# Design review: a nanobody against a Helotiales ubiquitin-like domain-containing protein

Target sequence, possibly one domain of the full protein: MRSPNPDPQTPTPAPRENKPEFGTGNGADTGKPKTVSITVVDQRGDEITFKIKRAKPMLKIMEAFCQHKEIGDISNVRFLYDGIRIDKEHTADSLEMDIEARIDAFLEQQGGGH

Starting nanobody (VHH) sequence: EVQLLESGGGEVQPGGSLRLSCAASGFTYPVIISSWYRQAPGKQREWVSTIDSGGSTYYAESVKGRFTISRDNAKNTLYLQMSSLRAEDTAVYYCAKGDGPDGDDLTEIRFYWGQGTLVTVKP

Structure prediction before any mutation:
């Protein structure tokens, strides 16, 4: 397993000078957002939106969606991003999501989509 | 009830500047994300800039160096300072804010949108 943080690492943009409001004024873009807004859309068109850290596994989204929908077995739901099936260990980073993304959720019944 | 009201749009010449404002009220949960989006006629909505609850700022590549997002928490107002405007910046600009329980790894959020303010950069 690769250590997620083998050193103290995260380079910050070089500070220039203090500003009176937070989040601006260093003259630097702070990079990609640490979080992504992910909207999960089910077969009925119902939407649930989550904010999640980019490095966290999509399992978190899958669990939260299933808990919200009272679905007891995550394996009964297929999650697709841009037509690609999402695995539990995928992250917003590995899926190259930007600041927001949409995921389609399909409930798979016994016997599949016959 | 949540209300977001954008203002500051108008007509401007290429190279000009405008400052957009978004006055917010009615949130019952903490606002954890504040963003500007835009939509040009006949195009899909496009993300422009975001400021998170910690004050970190993010920009689309197309506006980096020209636009600055900021906020005044005492006035509950979000700003977008636009400079070096180009014809391609012509769009309706929307304020969007997401609230939810103050989160950690994962938080369910609700997104609210203003009605938009038109920015026209004359050719």
């Amino acid at each position: 397993m690769r250590s997620p943080n083998p050193d103290p690492q995260t380079p910050t943009p070089a500070p220039r000078e203090n500003k009176p409001e937070f989040g601006t004024g260093n003259g630097a873009d702070t990079g990609k957002p640490k979080t992504v807004s992910i909207t999960v859309v089910d077969q009925r068109g119902d939407e649930i939106t989550f904010k999640i850290k980019r490095a966290k596994p999509m399992l978190k989204i899958m669990e939260a969606f299933c808990q919200h929908k009272e679905i007891g077995d995550i394996s009964n739901v297929r999650f697709l991003y841009d037509g690609i099936r999402i695995d539990k260990e995928h992250t917003a980073d590995s899926l190259e999501m930007d600041i927001e993304a949409r995921i389609d959720a399909f409930l798979e019944q016994q016997g599949g989509g016959h | 009830e949540v209300q977001l009201l954008e203002s500051g749009g108008g007509e401007v010449q290429p190279g000009g500047s405008l400052r957009l404002s978004c006055a917010a009220s009615g949130f019952t949960y903490p606002v954890i994300i504040s963003s500007w989006y835009r939509q040009a006629p006949g195009k899909q909505r496009e993300w422009v800039s975001t400021i998170d609850s910690g004050g970190s700022t993010y920009y689309a590549e197309s506006v980096k160096g020209r636009f600055t997002i900021s906020r005044d928490n005492a006035k509950n107002t979000l700003y977008l300072q636009m400079s070096s405007l180009r014809a391609e910046d012509t769009a309706v600009y929307y304020c969007a804010k997401g609230d939810g329980p103050d989160g950690d790894d994962l938080t369910e959020i609700r997104f609210y949108w203003g009605q938009g303010t038109l920015v026209t950069v004359k050719p």

The starting binder met two neighbouring parts of the target. Its CDR3 paired backbone to backbone with the target strand carrying T49, K51 and K53, while its framework and CDR2 covered target P33, I99 and E100. Residues are numbered sequentially along each chain, without an antibody numbering scheme.

All structures and binding outcomes described here were computed rather than measured. Each candidate was made from the best design so far, called the parent sequence, and compared with it.

## 1. Y59F

Put simply, Y59F was predicted to leave the binder holding the target about as tightly as before. Neither tyrosine nor phenylalanine at this CDR2 position made a lasting target contact, so the hydroxyl probably contributed little. The pose shifted and brought binder W47 against target E100, but the mutation was not kept.

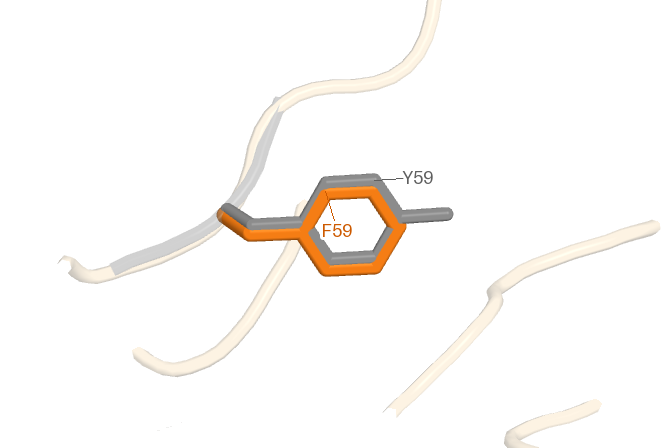
Y59F, with the old binder laid onto the new pose, the old side chain gray and the new one orange; target residues, blue in close-ups, are too distant to appear here. In every panel, a dashed line is a polar contact in that particular model; the text goes by what most predictions agree on, which may be fewer bonds.

## 2. D99E and D105Q

Relative to the parent sequence, D99E and D105Q together strengthened the predicted interaction. In CDR3, position 99 had no stable target contact before or after. Binder D105 had formed salt bridges with target K53 and K56 and a backbone hydrogen bond with K53, whereas Q105 only grazed target K51.

In the shifted pose, binder S35 and T50 gained hydrogen bonds to target E100, and binder W47 met target D98. These gains may have outweighed the losses, though neither mutation can be credited alone. Both were carried forward.

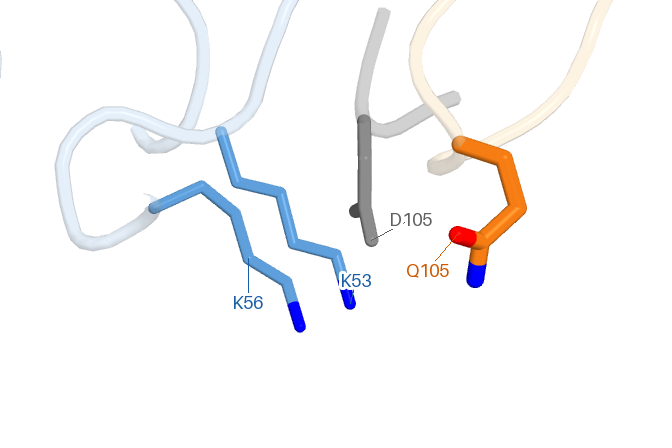
D105Q beside target K53 and K56.

## 3. G103D

With G103D, the binder appeared in the model to grip the target more tightly. This CDR3 position kept its backbone hydrogen bond to target K51 and added a salt bridge to the same lysine. Charge pairing was the likely benefit, although the pose also moved and binder I33 reached target I99. G103D joined the parent sequence.

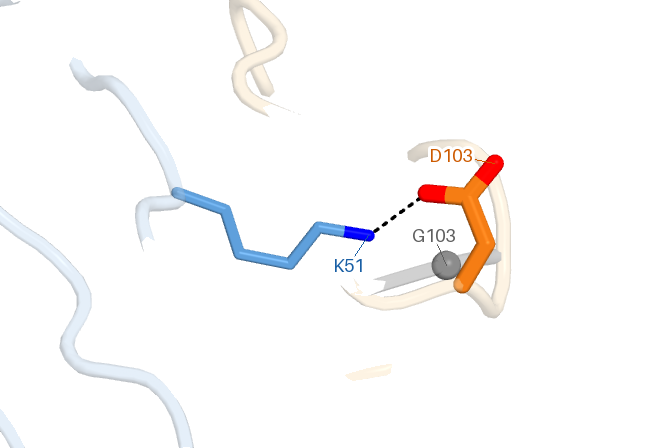
G103D and target K51, with the old binder laid onto the new pose.

## 4. L106E

Swapping in L106E left a far weaker predicted binder, and it was discarded. The CDR3 leucine had rested against target F50, I52 and K60; with glutamate, the binder could not be placed reliably. A carboxylate was probably too costly to bury in this largely hydrophobic patch, even with a lysine nearby.

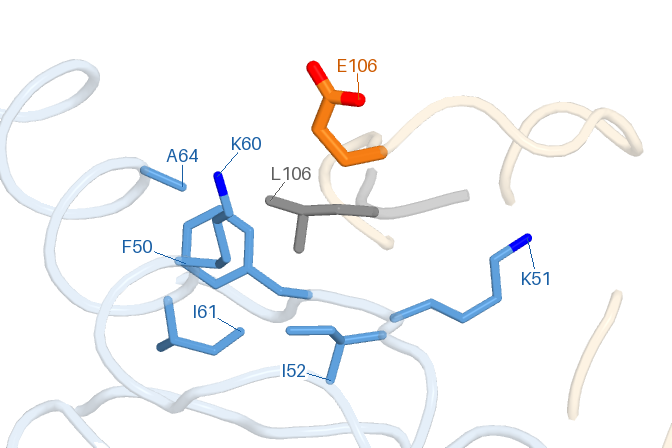
L106E laid onto the earlier pose, among target F50, K51, I52, K60, I61 and A64.

## 5. T50K

In short, T50K greatly loosened the binder's predicted hold. The CDR2 threonine had touched target I99 and hydrogen-bonded to target E100. Lysine might have paired with that glutamate, but no dependable binding arrangement emerged, suggesting that the long side chain did not fit. T50 stayed.

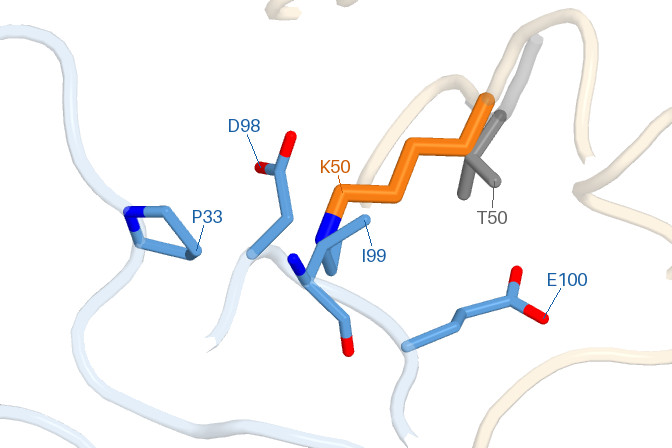
T50K laid onto the earlier pose, near target P33, D98, I99 and E100.

## 6. F111L

Compared with the parent sequence, F111L made the computed interaction stronger. Both side chains at this CDR3 position lay against target T49. As the pose adjusted, binder W47 gained contact with target E100 and binder I33 lost contact with target I99. The smaller, more flexible leucine may have let the surfaces settle together, though the contacts gave no clear explanation. F111L was carried forward.

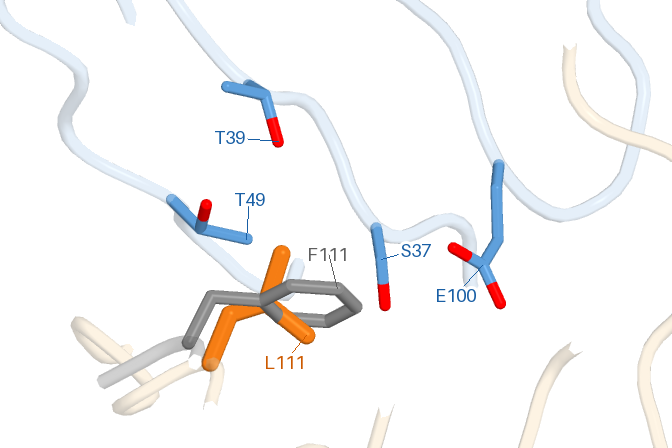
F111L with target S37, T39, T49 and E100.

## 7. L111T

With L111T, predicted binding was much weaker. Leucine had covered target T49, and the threonine candidate found no convincing pose. Since phenylalanine and leucine both supported that contact, threonine was probably too short or too polar to replace them. The parent sequence kept L111.

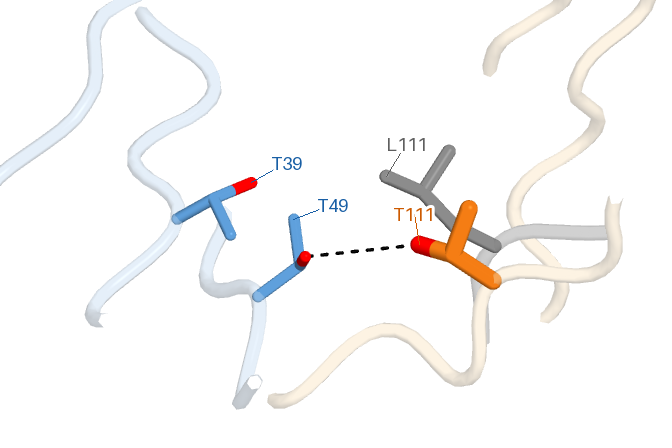
L111T next to target T39 and T49.

## 8. I33V

Introducing I33V gave a much weaker binder in the prediction. The CDR1 isoleucine had leaned on target E100, while valine only brushed target S37. Salt bridges from binder R45 to target E47 and from binder D103 to target K51 also disappeared. Valine may have lacked the reach to support this side of the interface, and it was not adopted.

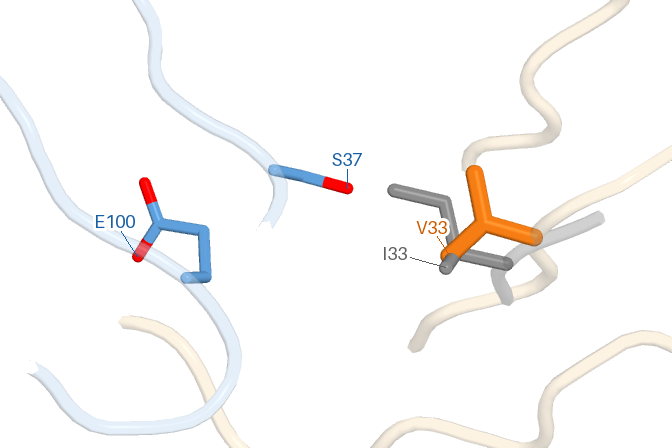
I33V with target S37 and E100.

## 9. T50I

Put simply, T50I was predicted to make the binder stick far less tightly. Isoleucine preserved the contact with target I99 but could not hydrogen-bond to target E100. The pose shifted, costing binder I33 its contact with E100 and binder S35 its hydrogen bond there, and new contacts with target K32 and K56 did not compensate. Together with T50K, this suggested a need for a small hydroxyl-bearing side chain, and T50 was retained.

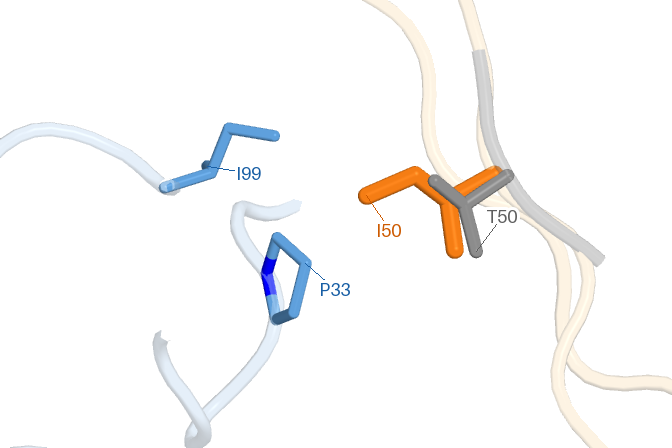
T50I near target P33 and I99, with the old binder laid onto the new pose.

## 10. I33Q

Relative to the parent sequence, I33Q made the predicted interaction neither clearly stronger nor weaker. Glutamine exchanged isoleucine's packing against target E100 for hydrogen bonds to target S37 and E100. The position apparently tolerated a polar side chain long enough to reach the target. The parent sequence was unchanged.

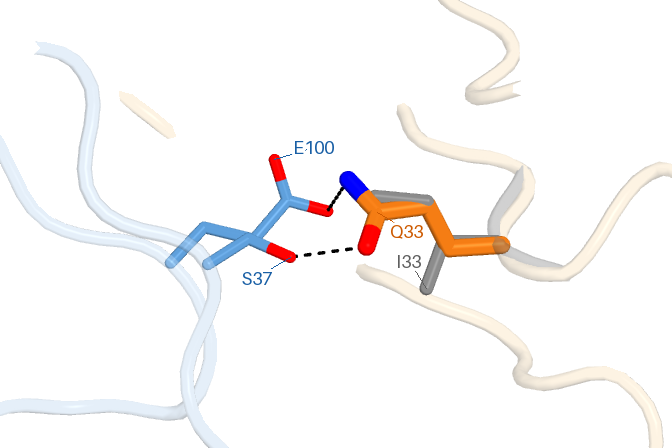
I33Q near target S37 and E100, with the old binder laid onto the new pose.

## 11. Y59N and P101W

With Y59N and P101W, the modelled binder held the target far less tightly. Position 59 in CDR2 still made no persistent contact. In CDR3, the backbone of P101 had hydrogen-bonded to target K51, whereas tryptophan lay against P11 and P13 near the target's N-terminus. Binder D103 lost both its bonds to K51, although binder D102 picked up a salt bridge there.

A disturbed CDR3 was a plausible cause, but an effect of Y59N could not be excluded. Neither mutation was kept.

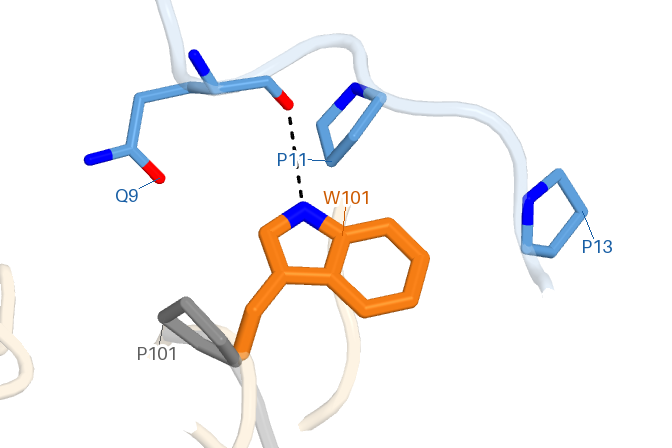
P101W near target Q9, P11 and P13, with the old binder laid onto the new pose.

## 12. D104S

Swapping in D104S produced a far poorer predicted binder. The CDR3 aspartate had sat against target K53 and formed a salt bridge with it, while serine made no lasting contact. Target K51 also lost its hydrogen bond with binder P101 and its salt bridge with binder D103. D104 therefore seemed to steady the neighbouring loop, and it was retained.

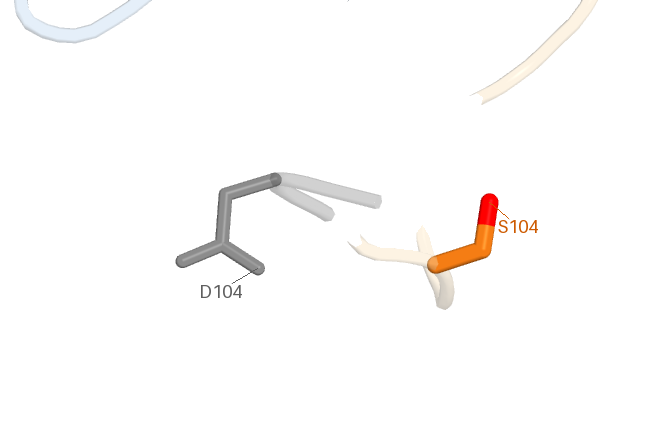
D104S, with the old binder laid onto the new pose and no target residue close enough to draw.

## 13. I33L

In short, I33L left the predicted hold about where it had been. In a shifted pose, leucine touched target I99 where isoleucine had touched target E100. With glutamine also tolerated and valine not, side-chain size appeared to matter more here than polarity. I33 remained in the parent sequence.

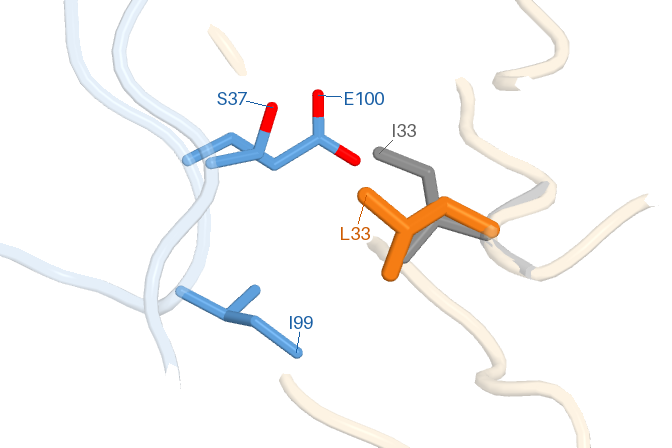
I33L near target S37, I99 and E100, with the old binder laid onto the new pose.

## 14. S56R and I109L

Against the parent sequence, S56R and I109L made the computed interaction much weaker. Position 56 in CDR2 went from skimming target T30 to skimming target P33. In CDR3, L109 kept the backbone pairing and packing with target T49 and also reached target K51.

The pose moved, however, and binder I33 lost its packing and S35 its hydrogen bond at target E100, while binder P101 lost its bond to target K51. These losses may explain the result, but could not be assigned to either mutation. Both were dropped.

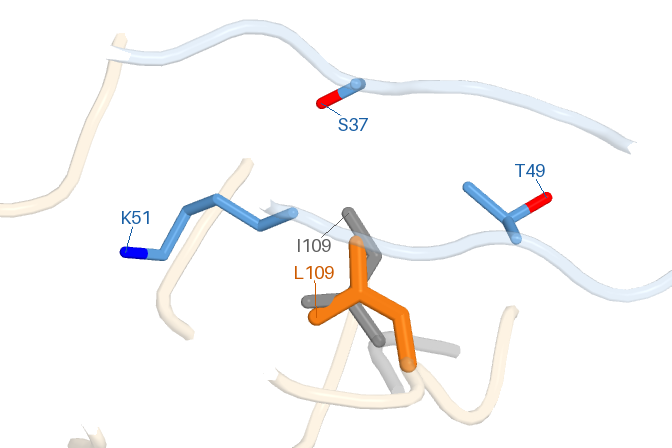
I109L with target S37, T49 and K51.

## 15. D104G

With D104G, the binder was expected to bind far more weakly. Glycine gave up the packing and salt bridge with target K53, and binder P101 and D103 lost their backbone hydrogen bonds to target K51. Added flexibility may have contributed, but the similar result with serine pointed to the missing carboxylate. The candidate was set aside.

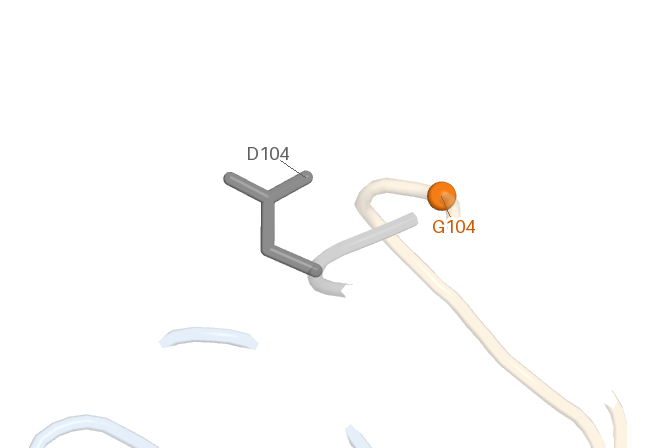
D104G, with the old binder laid onto the new pose and no target residue near enough to show.

## 16. D103Q

Substituting D103Q left a weaker predicted binder. Glutamine preserved the backbone hydrogen bond to target K51 but, being neutral, lost the salt bridge. The bridge from binder D104 to target K53 also went as the pose shifted. Aspartate had now outperformed both glycine and glutamine, supporting a role for its charge, and it stayed.

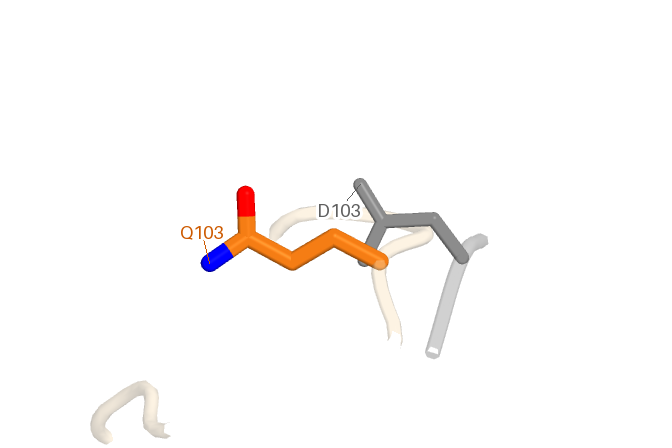
D103Q, with the old binder laid onto the new pose and no target residue within drawing range.

## 17. E108D

Put simply, E108D sharply reduced predicted binding. The CDR3 glutamate had stretched across target I48 and F50 and hydrogen-bonded to target H68; with aspartate, the binder's placement became uncertain. The charge was unchanged, so the shorter side chain probably could not supply the same packing and reach. The mutation was rejected.

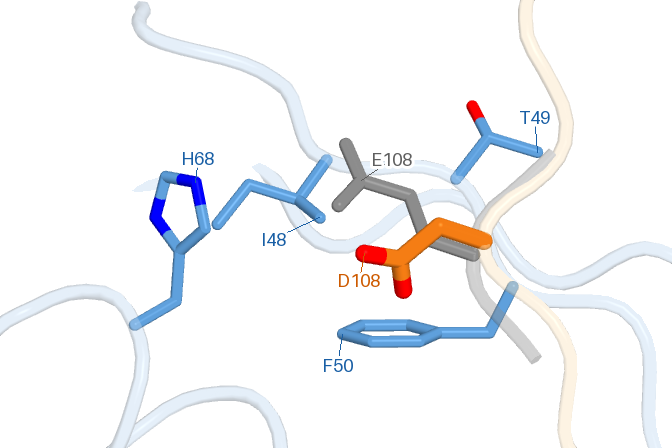
E108D with target I48, T49, F50 and H68.

## 18. E108F

Relative to the parent sequence, E108F weakened the modelled interaction. Phenylalanine still covered target I48 and F50 but lost the hydrogen bond to target H68, while binder I109 gained contact with target F50 and K51. The penalty was smaller than with aspartate, suggesting that packing supplied part of glutamate's value and its polar tip added more. E108 was kept.

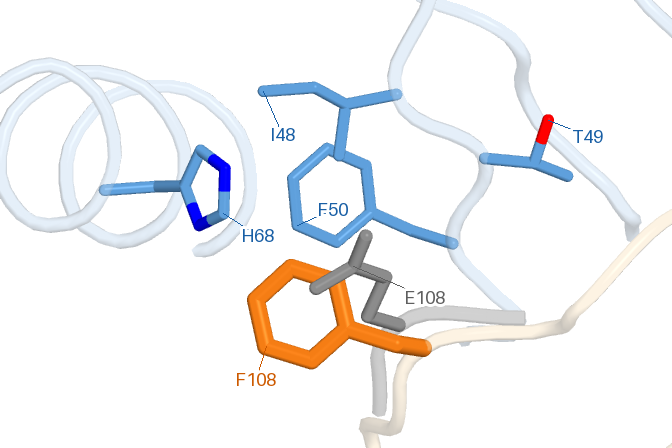
E108F with target I48, T49, F50 and H68.

## 19. Q105P

With Q105P, the binder appeared in the prediction to bind far less tightly. Glutamine had only lightly touched target K51 and K53, yet the proline candidate had no trustworthy pose. Those faint contacts did not explain the loss. Unlike aspartate or glutamine, proline restricts the backbone and lacks an amide hydrogen, so it may have distorted CDR3. It was not carried forward.

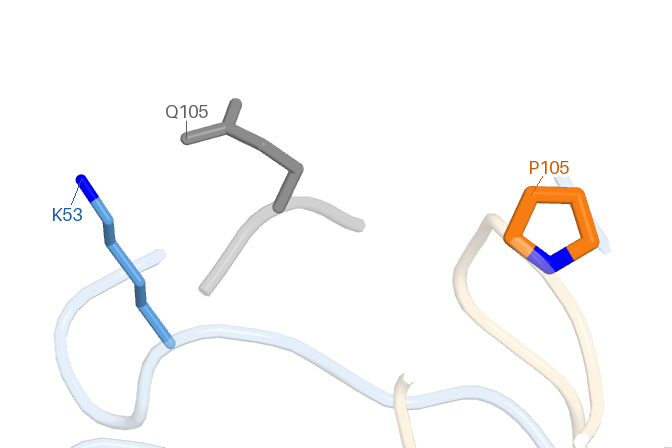
Q105P laid onto the earlier pose, beside target K53.

## The final design

The best design was candidate 6, which carried D99E, G103D, D105Q and F111L, all in CDR3. It was predicted to bind far better than the starting nanobody, and its interface was modelled with confidence.

Final sequence: EVQLLESGGGEVQPGGSLRLSCAASGFTYPVIISSWYRQAPGKQREWVSTIDSGGSTYYAESVKGRFTISRDNAKNTLYLQMSSLRAEDTAVYYCAKGEGPDDDQLTEIRLYWGQGTLVTVKP

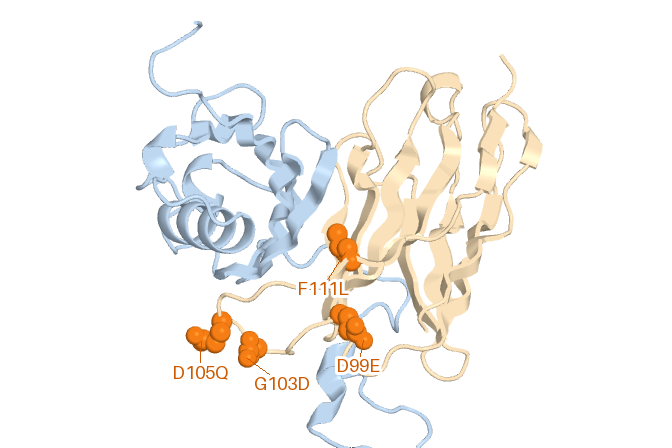
The whole final complex, with the target pale blue, the binder pale orange and the side chains that differ from the start as orange spheres.

## What this target wants from a binder

The predictions favored a CDR3 running along the target's strand, with binder T107 and I109 pairing through the backbone with target K51 and T49. Around that pairing, they favored leucine at binder 106 for the target's F50 and I52 patch, leucine at 111 over target T49, and glutamate at 108 to cross target I48 and F50 and reach H68. Aspartates at binder 103 and 104 matched the charges of target K51 and K53.

The other anchor was target I99 and E100. Binder S35, Y37 and T50 offered hydroxyl groups to the glutamate, while binder W47 and Y58 lay against the isoleucine. Binder position 33 accepted isoleucine, leucine or glutamine about equally.

The predictions argued against shortening binder 33 or 108, putting a larger residue at 50, placing an acid at 106 or a small polar residue at 111, neutralizing 103 or 104, and introducing proline at 105. Several candidates gained new contacts and still fared worse, so the favored approach was to preserve the networks around target K51, K53 and E100 together.